# An antibody Fv against a PVC group acylphosphatase

The surface this binder covers is a helix and a neighboring strand on an acylphosphatase from the PVC group of bacteria. The binder is an antibody Fv, with each chain numbered sequentially rather than by an antibody convention.

Target sequence: MAEQCKDDQVRCHARFQGRVQGVGFRMTTCSCAKPYWPDVTGWVRNEPDGSVSMVAEGPRGKLESLLADLQSRMQRNIHDAAVHWSEPSGEFTGFETRY

Starting heavy and light chains: VH: EVQLVESGGGLVQPGGSLRLSCAASGFTLRFDTMHWVRQAPGKGLEWVASIKLSDGSTSYADSVKGRFTISADTSKNTAYLQMNSLRAEDTAVYYCARSPNLPGLEQLRGMDYWGQGTLVTVSS VL: DIQMTQSPSSLSASVGDRVTITCRASQSVKYGVAWYQQKPGKAPKLLIYSASSLQSGVPSRFSGSRSGTDFTLTISSLQPEDFATYYCQQDYSGPWTFGQGTKVEIK

Modelled complex:
């Protein structure tokens, strides 16, 4: 049985800057992740400097789609963004807001 | 409301040049890939060129490589297509379109916004 | 270049019919396929991205699926506003390429 045709499992860390706190950004992020459950897991959090961070794990393609959906829905609020990829830990079981 | 509006089309002789503009409103061009897609009369869609705004990288269809140049001026919220050495087969409606493309992403997710198109006619 | 072979080139259907349009990639494009609707004199409209994801504002009667290099757009119950030309496109690897289109006409 070959399962090699699926996207590689990865971890994504994204940080969004702009008018991103107090505008429903975290709720929107969770909404963008929901269609990919259970394959996409992680969390989203407001940061003390006014930015928003997301950490997510799943197939590379689904994580990229999540980020693109989020960009389209919040594009007026995002001034800058950084996305980094790393090895997954497998530690998450859902997608949730953190504090 | 998000809009893309093309301009700069017209009638030009073979060998001539035109510059198309694609003005964006309702969002700021920053983390997008911008595309030009053309459609000859009665024919299907043909991708022409793209520019990834996060790093400025460009790509072109073989049929236009060396003759067309895609660019963007983010301060004017506008993408451009410079068309040189035009040929009769370049006659088409030219659409601009965008894909969301945050830095670090490799996949496009379709072209979710399109302009209404501008007609380019290359004829003697 | 990756070719997208779209079939049929045209079809006639009645309101209420289930319509299926197929697109085959000449090599693997994973899930990098989008579907567009175009009405005469109008720009294309994105329906489906990433093979099966429904674009915001698109009715749920539209769906997409993948089996290997075969991609399918399905309209579960055709409506009068669905008479149009449909295009698939791979956006996995440049040059990005479109299928030749499928014209859906009223029977």
């Amino acid at each position: 049985m070959a399962e090699q045709c699926k996207d590689d499992q990865v971890r994504c860390h994204a940080r969004f800057q702009g008018r991103v706190q107090g505008v429903g950004f975290r709720m929107t992020t969770c909404s963008c992740a929901k269609p990919y459950w259970p394959d996409v897991t992680g969390w989203v959090r407001n940061e003390p400097d006014g930015s928003v961070s997301m950490v997510a794990e799943g197939p590379r393609g689904k994580l990229e789609s999540l980020l693109a959906d989020l960009q389209s829905r919040m594009q007026r609020n995002i001034h800058d963004a950084a996305v980094h990829w790393s090895e997954p830990s497998g530690e998450f079981t859902g997608f949730e807001t953190r504090y | 409301e998000v809009q893309l509006v093309e301009s700069g089309g017209g009638l030009v002789q073979p060998g001539g040049s035109l510059r198309l503009s694609c003005a964006a409103s309702g969002f700021t061009l920053r983390f997008d890939t911008m595309h030009w897609v053309r459609q000859a009369p009665g024919k299907g869609l043909e991708w022409v060129a793209s520019i990834k705004l996060s790093d400025g990288s460009t790509s072109y269809a073989d049929s236009v490589k060396g003759r067309f140049t895609i660019s963007a001026d983010t301060s004017k919220n506008t993408a451009y297509l410079q068309m040189n050495s035009l040929r009769a087969e370049d006659t088409a409606v030219y659409y601009c379109a965008r894909s969301p493309n945050l830095p670090g992403l490799e996949q496009l997710r379709g072209m979710d916004y399109w302009g209404q198109g501008t007609l380019v006619t290359v004829s003697s | 270049d990756i070719q997208m072979t779209q079939s049929p080139s045209s079809l006639s259907a009645s309101v209420g019919d289930r319509v299926t349009i197929t697109c085959r990639a000449s090599q693997s494009v994973k899930y990098g396929v989008a579907w567009y609707q175009q009405k005469p004199g109008k720009a294309p409209k994105l329906l489906i991205y990433s093979a099966s994801s429904l674009q915001s504002g698109v009715p749920s009667r539209f769906s997409g699926s993948r089996s290997g290099t075969d991609f399918t757009l399905t309209i579960s119950s055709l409506q009068p506003e669905d008479f149009a030309t449909y295009y698939c496109q791979q956006d996995y690897s440049g040059p990005w390429t479109f299928g030749q289109g499928t014209k859906v006409e009223i029977k």

All structures and binding outcomes here are computed predictions, and none comes from an assay. Each variant is compared with the parent sequence, the best design so far, and its replacements are kept only if it becomes the new parent.

## Heavy-chain G104T/E106D

In heavy-chain CDR-H3, Gly104 makes backbone hydrogen bonds to target Arg60 and Trp85. Binder Glu106 forms a salt bridge with that arginine and a backbone hydrogen bond to target Glu64, despite their like charges.

With G104T/E106D, predicted affinity for the target falls sharply. No reliable pose emerges. Threonine may restrict a turn that needs glycine, or the shorter aspartate may miss the arginine.

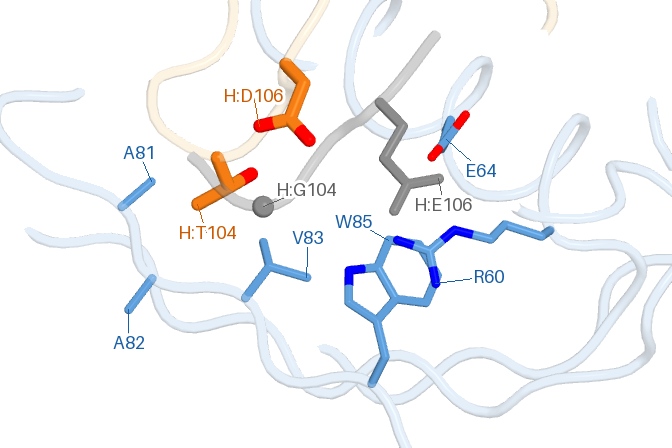
Heavy-chain G104T/E106D near target Arg60, Glu64 and Trp85, with old side chains gray, new ones orange and target residues blue. The close-ups each come from a single predicted structure, whose polar contacts are dashed; the text goes by what most predictions agree on, which may be fewer bonds.

## Heavy-chain R98Q/L105Y

Heavy-chain Arg98 hydrogen-bonds to target Gln75, while heavy-chain Leu105 rests against target Glu64, Leu67 and Val83.

The computed verdict on R98Q/L105Y is much weaker binding. The binder's placement becomes uncertain. Glutamine has less reach than arginine, and tyrosine may fit poorly where leucine sat; either could be responsible.

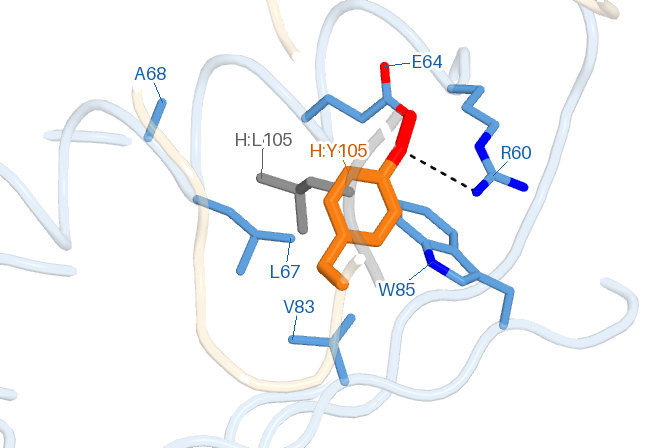
Heavy-chain L105Y near target Glu64, Leu67 and Val83.

## Heavy-chain F27L/E106L

Heavy-chain Phe27, in CDR-H1, lies against target Gln75, and heavy-chain Glu106 pairs with target Arg60.

Modeling suggests that, upon F27L/E106L, the binder loses affinity. There is no dependable pose to inspect, but leucine offers neither the flat ring nor the negative charge it replaces.

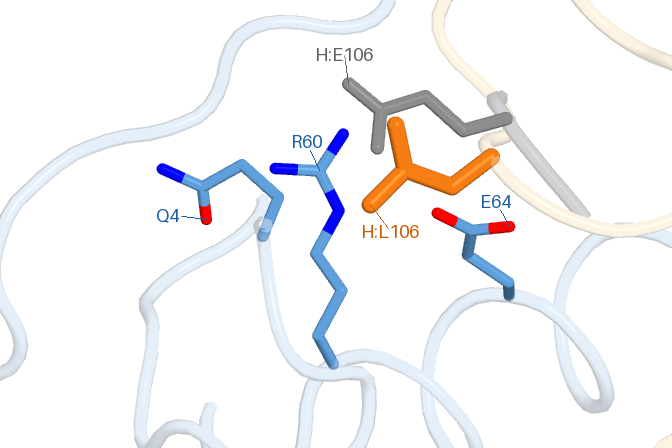
Heavy-chain E106L near target Arg60 and Glu64.

## Heavy-chain T28P/Q107G and light-chain Y49W

Heavy-chain Thr28 has no consistent target contact, and heavy-chain Gln107 makes a backbone hydrogen bond to target Glu64. Light-chain Tyr49, a framework residue, hydrogen-bonds to target Asp69.

With these replacements, predicted affinity rises, and the variant becomes the parent sequence. The pose shifts: binder Pro28 meets target Arg76, Gly107 makes no lasting contact, and Trp49 covers target Glu64, Ser65 and Ala68. Light-chain Tyr31 and Ser50 now reach target Lys6, while heavy-chain Phe31 and Pro100 give up contacts with the helix. The broad indole may suit that helix face, though the credit belongs to the combination.

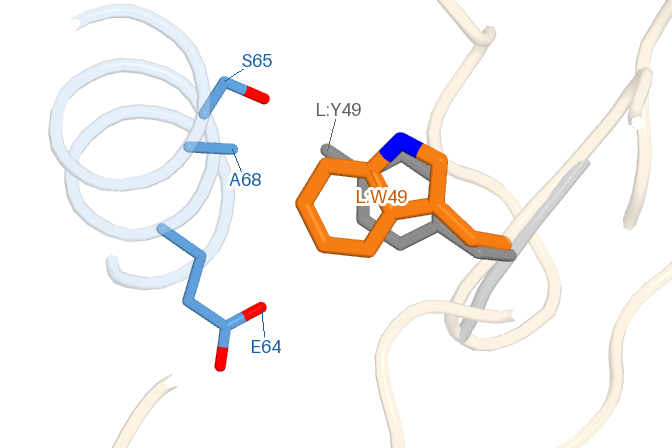
Light-chain Y49W near target Glu64, Ser65 and Ala68, with the old binder laid onto the new pose.

## Heavy-chain R30K/L108N

In the current parent, heavy-chain Arg30 leans on target His79. Heavy-chain Leu108 has no regular partner on the target.

The predicted verdict on R30K/L108N is improved binding, so this becomes the parent sequence. Binder Lys30 hydrogen-bonds to the backbone of target His79, as arginine did in the starting design, and binder Leu105 regains contact with target Leu67. Asn108 still has no steady partner. Lysine may suit the shifted pose, or asparagine may help indirectly through loop shape.

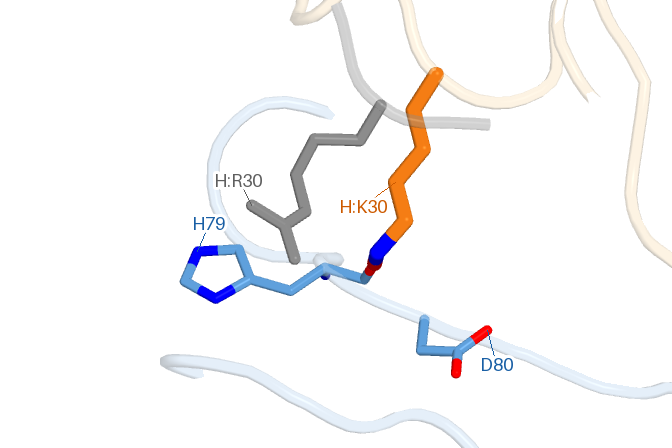
Heavy-chain R30K near target His79 and Asp80.

## Heavy-chain F27Y/L105D and light-chain S53Q

Heavy-chain Phe27 contacts target Gln75, and heavy-chain Leu105 contacts target Glu64 and Leu67. Light-chain Ser53 only grazes target Lys6 and Ser65.

Modeling suggests that the binder loses much of its affinity, and it finds no settled pose. Aspartate is a plausible cause, since it would put negative charge beside a glutamate and a hydrophobic leucine.

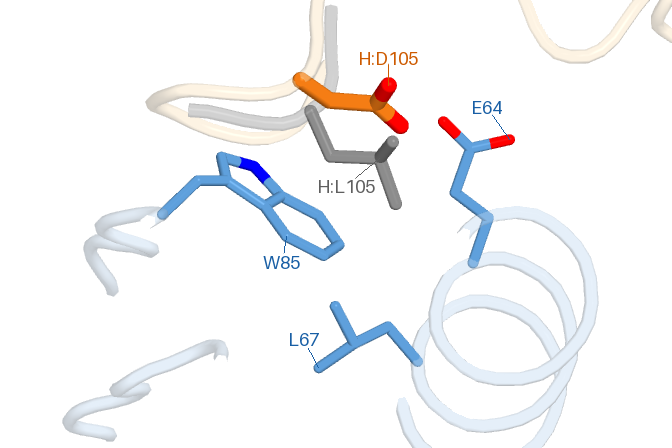
Heavy-chain L105D near target Glu64, Leu67 and Trp85, laid onto the parent's pose.

## Heavy-chain L105P and light-chain S53G

Heavy-chain Leu105 again starts against target Glu64 and Leu67, with light-chain Ser53 at the rim of the interface.

With this pair, expected affinity drops steeply, and the binding geometry is unresolved. Proline is nonpolar but short, and it constrains the backbone, so greasiness alone may not suffice here. The glycine could also contribute.

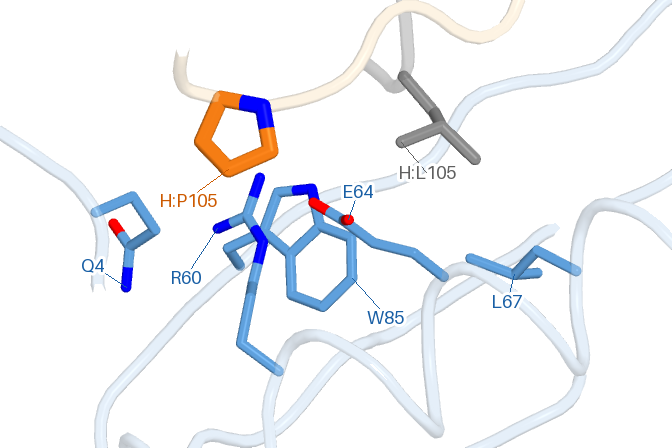
Heavy-chain L105P near target Glu64, Leu67 and Trp85, laid onto the parent's pose.

## Heavy-chain F31Y and light-chain S50G/S52I

Heavy-chain Phe31 sits against target Asp80. Light-chain Ser50 hydrogen-bonds to target Lys6, which light-chain Ser52 just brushes.

The computed verdict is greatly worsened binding, without a trustworthy pose. Glycine removes a hydroxyl that could bond to the lysine, while tyrosine and isoleucine add bulk that may not fit.

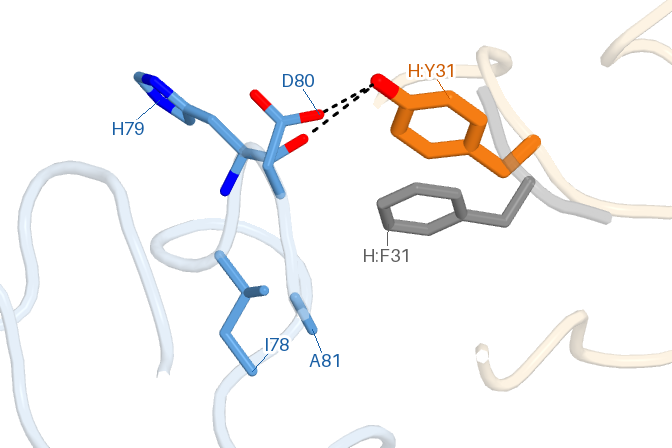
Heavy-chain F31Y near target His79, Asp80 and Ala81.

## Heavy-chain K30H/R109M

Heavy-chain Lys30 bonds to the backbone of target His79. Heavy-chain Arg109 lies over target Ala68 and hydrogen-bonds to target Gln71.

Modeling suggests a large loss of affinity upon K30H/R109M. Binder His30 and Met109 still touch target His79 and Ala68, respectively, but both lose their hydrogen bonds. Binder Asn101 also releases target Gln71, and binder Pro103 leaves target Ala81. Packing alone apparently cannot substitute for these long, charged donors.

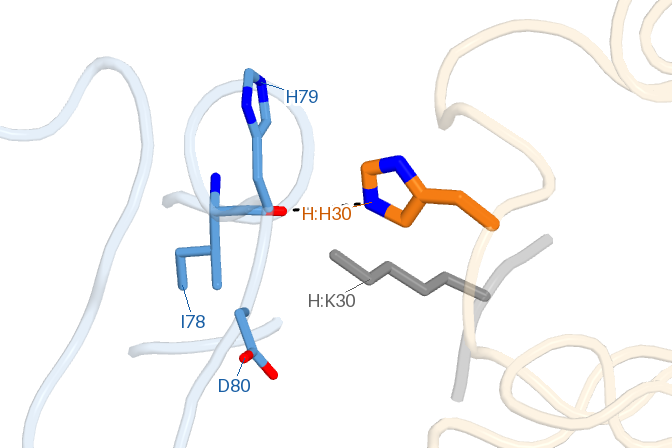
Heavy-chain K30H near target Ile78, His79 and Asp80.

## Heavy-chain N101H/P103Y and light-chain Y31K

Heavy-chain Asn101 makes a backbone hydrogen bond to target Gln71. Heavy-chain Pro103 touches target Ala81 and pairs backbone to backbone with target Val83. Light-chain Tyr31 rests on target Lys6.

With these replacements, predicted affinity falls sharply, and no clear pose results. Larger rings may distort CDR-H3, and the new lysine could repel the target's.

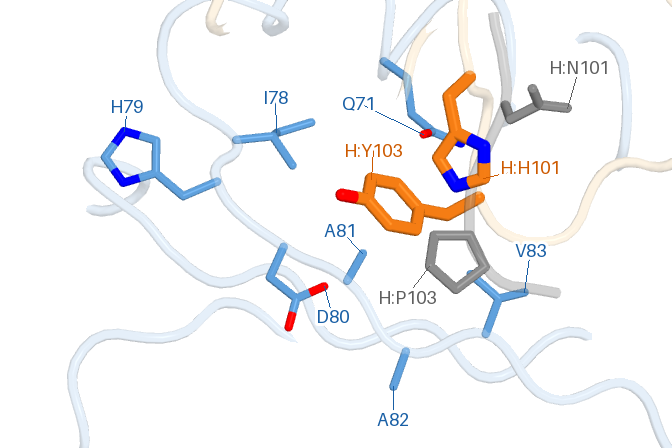
Heavy-chain N101H/P103Y near target Gln71, Ala81 and Val83.

## Heavy-chain P103A and light-chain K30R/Y31F

Heavy-chain Pro103 lies along the target strand. Light-chain Lys30 skims target Ala2 and Glu3, and light-chain Tyr31 contacts target Lys6.

The predicted verdict is far weaker binding, with the binder's position in doubt. The light-chain changes are conservative, so lost proline rigidity is a reasonable, unproven explanation.

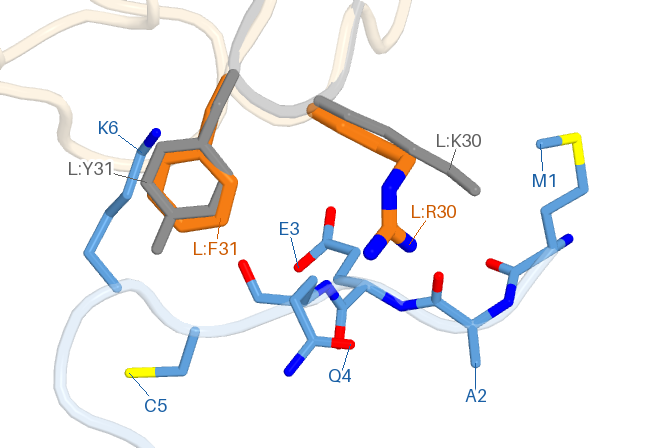
Light-chain K30R/Y31F near target Ala2, Glu3 and Lys6, laid onto the parent's pose.

## Heavy-chain P100Q/N101Q

Heavy-chain Pro100 makes only glancing contact with target Gln71, to which heavy-chain Asn101 bonds through the backbone.

Modeling suggests that the binder loses considerable affinity. Its Gln100 brushes target Ala68, Ser72 and Gln75, and its Gln101 holds no steady contact. Further along the loop, Pro103, Leu105 and Arg109 lose their respective links to target Val83, Leu67 and Gln71. The original pair probably shapes the whole loop.

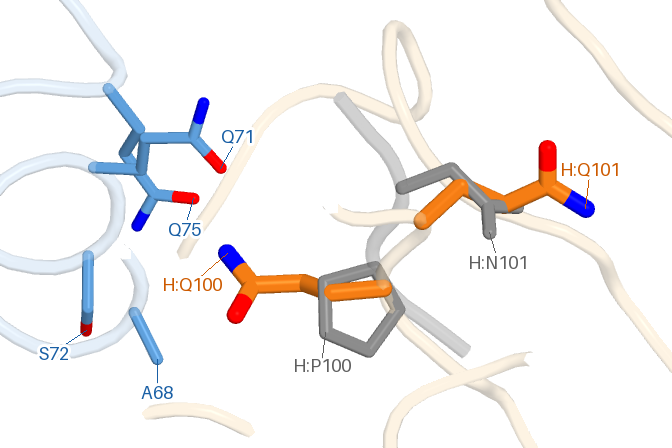
Heavy-chain P100Q/N101Q near target Ala68, Gln71, Ser72 and Gln75.

## Heavy-chain F31Y/P103V and light-chain S53G

Heavy-chain Phe31 touches target Asp80, heavy-chain Pro103 meets target Ala81 and Val83, and light-chain Ser53 is peripheral.

With these replacements, computed affinity falls greatly. The pose shifts, and binder Val103 contacts target Ala81 through Val83 and makes a backbone hydrogen bond to Gln71. However, the new Tyr31 and Gly53 have no stable partners, and heavy-chain Phe27, Lys30 and Arg98 lose their hold on target Gln75 and His79. The local gain seems to cost anchors elsewhere.

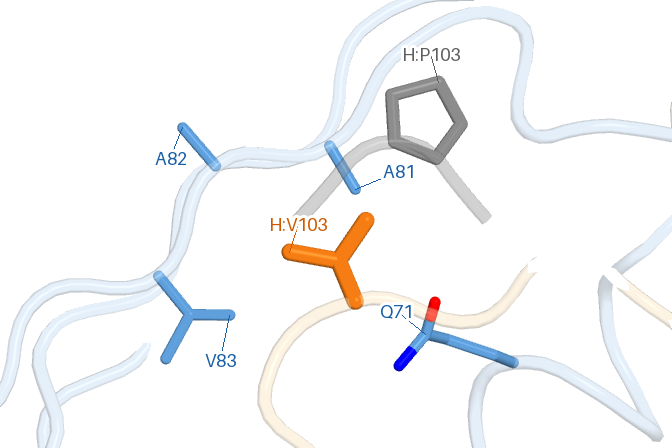
Heavy-chain P103V near target Gln71 and Ala81 through Val83, with the old binder laid onto the new pose.

## Heavy-chain G26R/F31Q

Heavy-chain Gly26 lightly touches target Gln75 and Arg76, and heavy-chain Phe31 lies on target Asp80.

The modeled verdict on G26R/F31Q is much worse binding. In a shifted pose, binder Arg26 contacts target Arg76 and makes a backbone hydrogen bond to it, but brings like charges together. Binder Gln31 finds no steady partner. Heavy-chain Leu102 and Tyr113 gain helix contacts, yet hydrogen bonds to target Gln71, His79 and Val83 vanish. Repulsion and the missing ring may both matter.

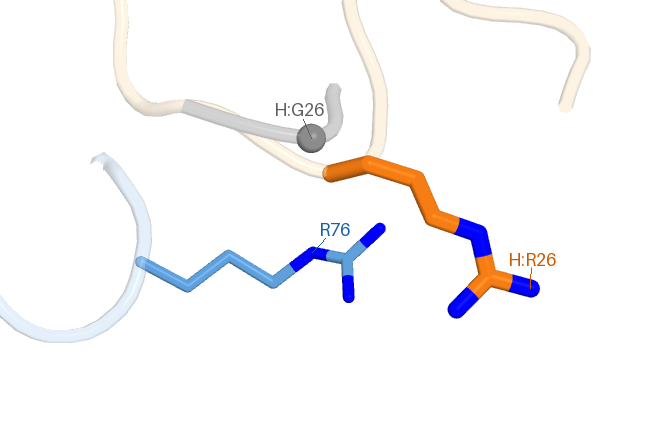
Heavy-chain G26R beside target Arg76.

## Heavy-chain G104W/L105Y

Heavy-chain Gly104 bonds through its backbone to target Trp85, and heavy-chain Leu105 contacts target Glu64 and Leu67.

Modeling suggests a steep loss of affinity upon G104W/L105Y. The binder adopts a different pose, with its Trp104 against target Leu67, Gln71, Ala81 and Val83, and its Tyr105 hydrogen-bonded to target Glu64. The rings probably cannot fit the parent's arrangement, and their new contacts do not compensate.

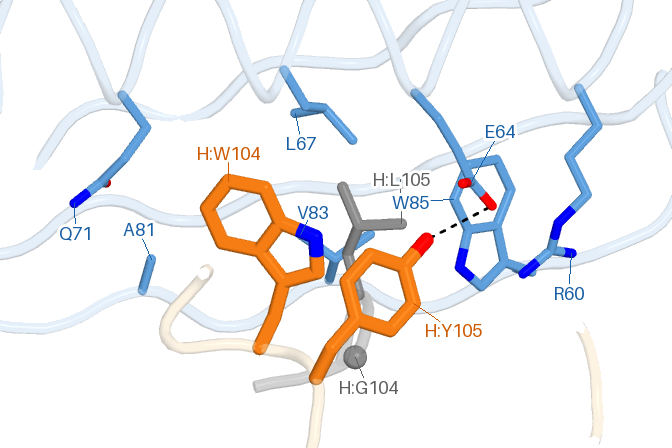
Heavy-chain G104W/L105Y near target Glu64, Leu67, Gln71, Val83 and Trp85.

## What the target wants from a binder

The best design carries heavy-chain T28P/R30K/Q107G/L108N and light-chain Y49W. It is predicted to bind far better than the start, with moderate confidence in its interface.

Final sequences: VH: EVQLVESGGGLVQPGGSLRLSCAASGFPLKFDTMHWVRQAPGKGLEWVASIKLSDGSTSYADSVKGRFTISADTSKNTAYLQMNSLRAEDTAVYYCARSPNLPGLEGNRGMDYWGQGTLVTVSS VL: DIQMTQSPSSLSASVGDRVTITCRASQSVKYGVAWYQQKPGKAPKLLIWSASSLQSGVPSRFSGSRSGTDFTLTISSLQPEDFATYYCQQDYSGPWTFGQGTKVEIK

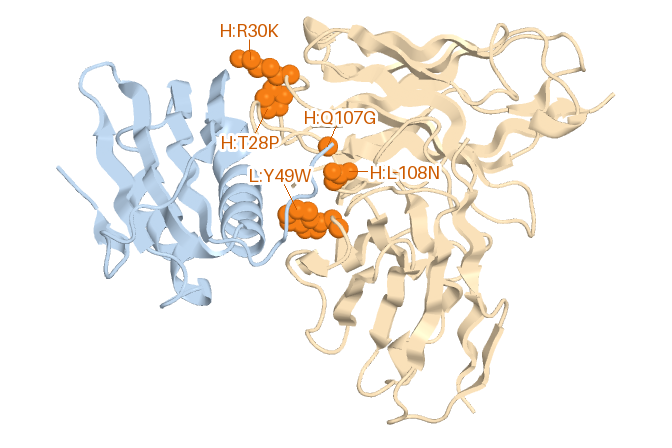
The final complex, with the target pale blue, the binder pale orange and side chains that differ from the start as orange spheres.

Because every variant combines replacements, preferences at single positions are inferences. The predictions favor keeping heavy-chain Pro100 through Leu105 intact across the helix and strand. Asn101, Pro103 and Gly104 supply backbone hydrogen bonds to target Gln71, Val83 and Trp85, while Leu102 and Leu105 provide aliphatic packing.

Around this core, they favor long heavy-chain donors: Lys30 for the target His79 backbone, Arg98 for Gln75 and Arg109 for Gln71. Heavy-chain Phe27 and Phe31 lay rings against target Gln75 and Asp80. On the light chain, Trp49 offers a broad aromatic face to the helix, and Tyr31 and Ser50 engage target Lys6. Heavy-chain Glu1 and light-chain Arg66 add salt bridges to target Arg76 and Glu3.

The predictions argue against replacing the CDR-H3 prolines, enlarging heavy-chain Gly104, putting tyrosine, aspartate or proline at heavy-chain position 105, and placing like charges beside target Lys6, Glu64 or Arg76.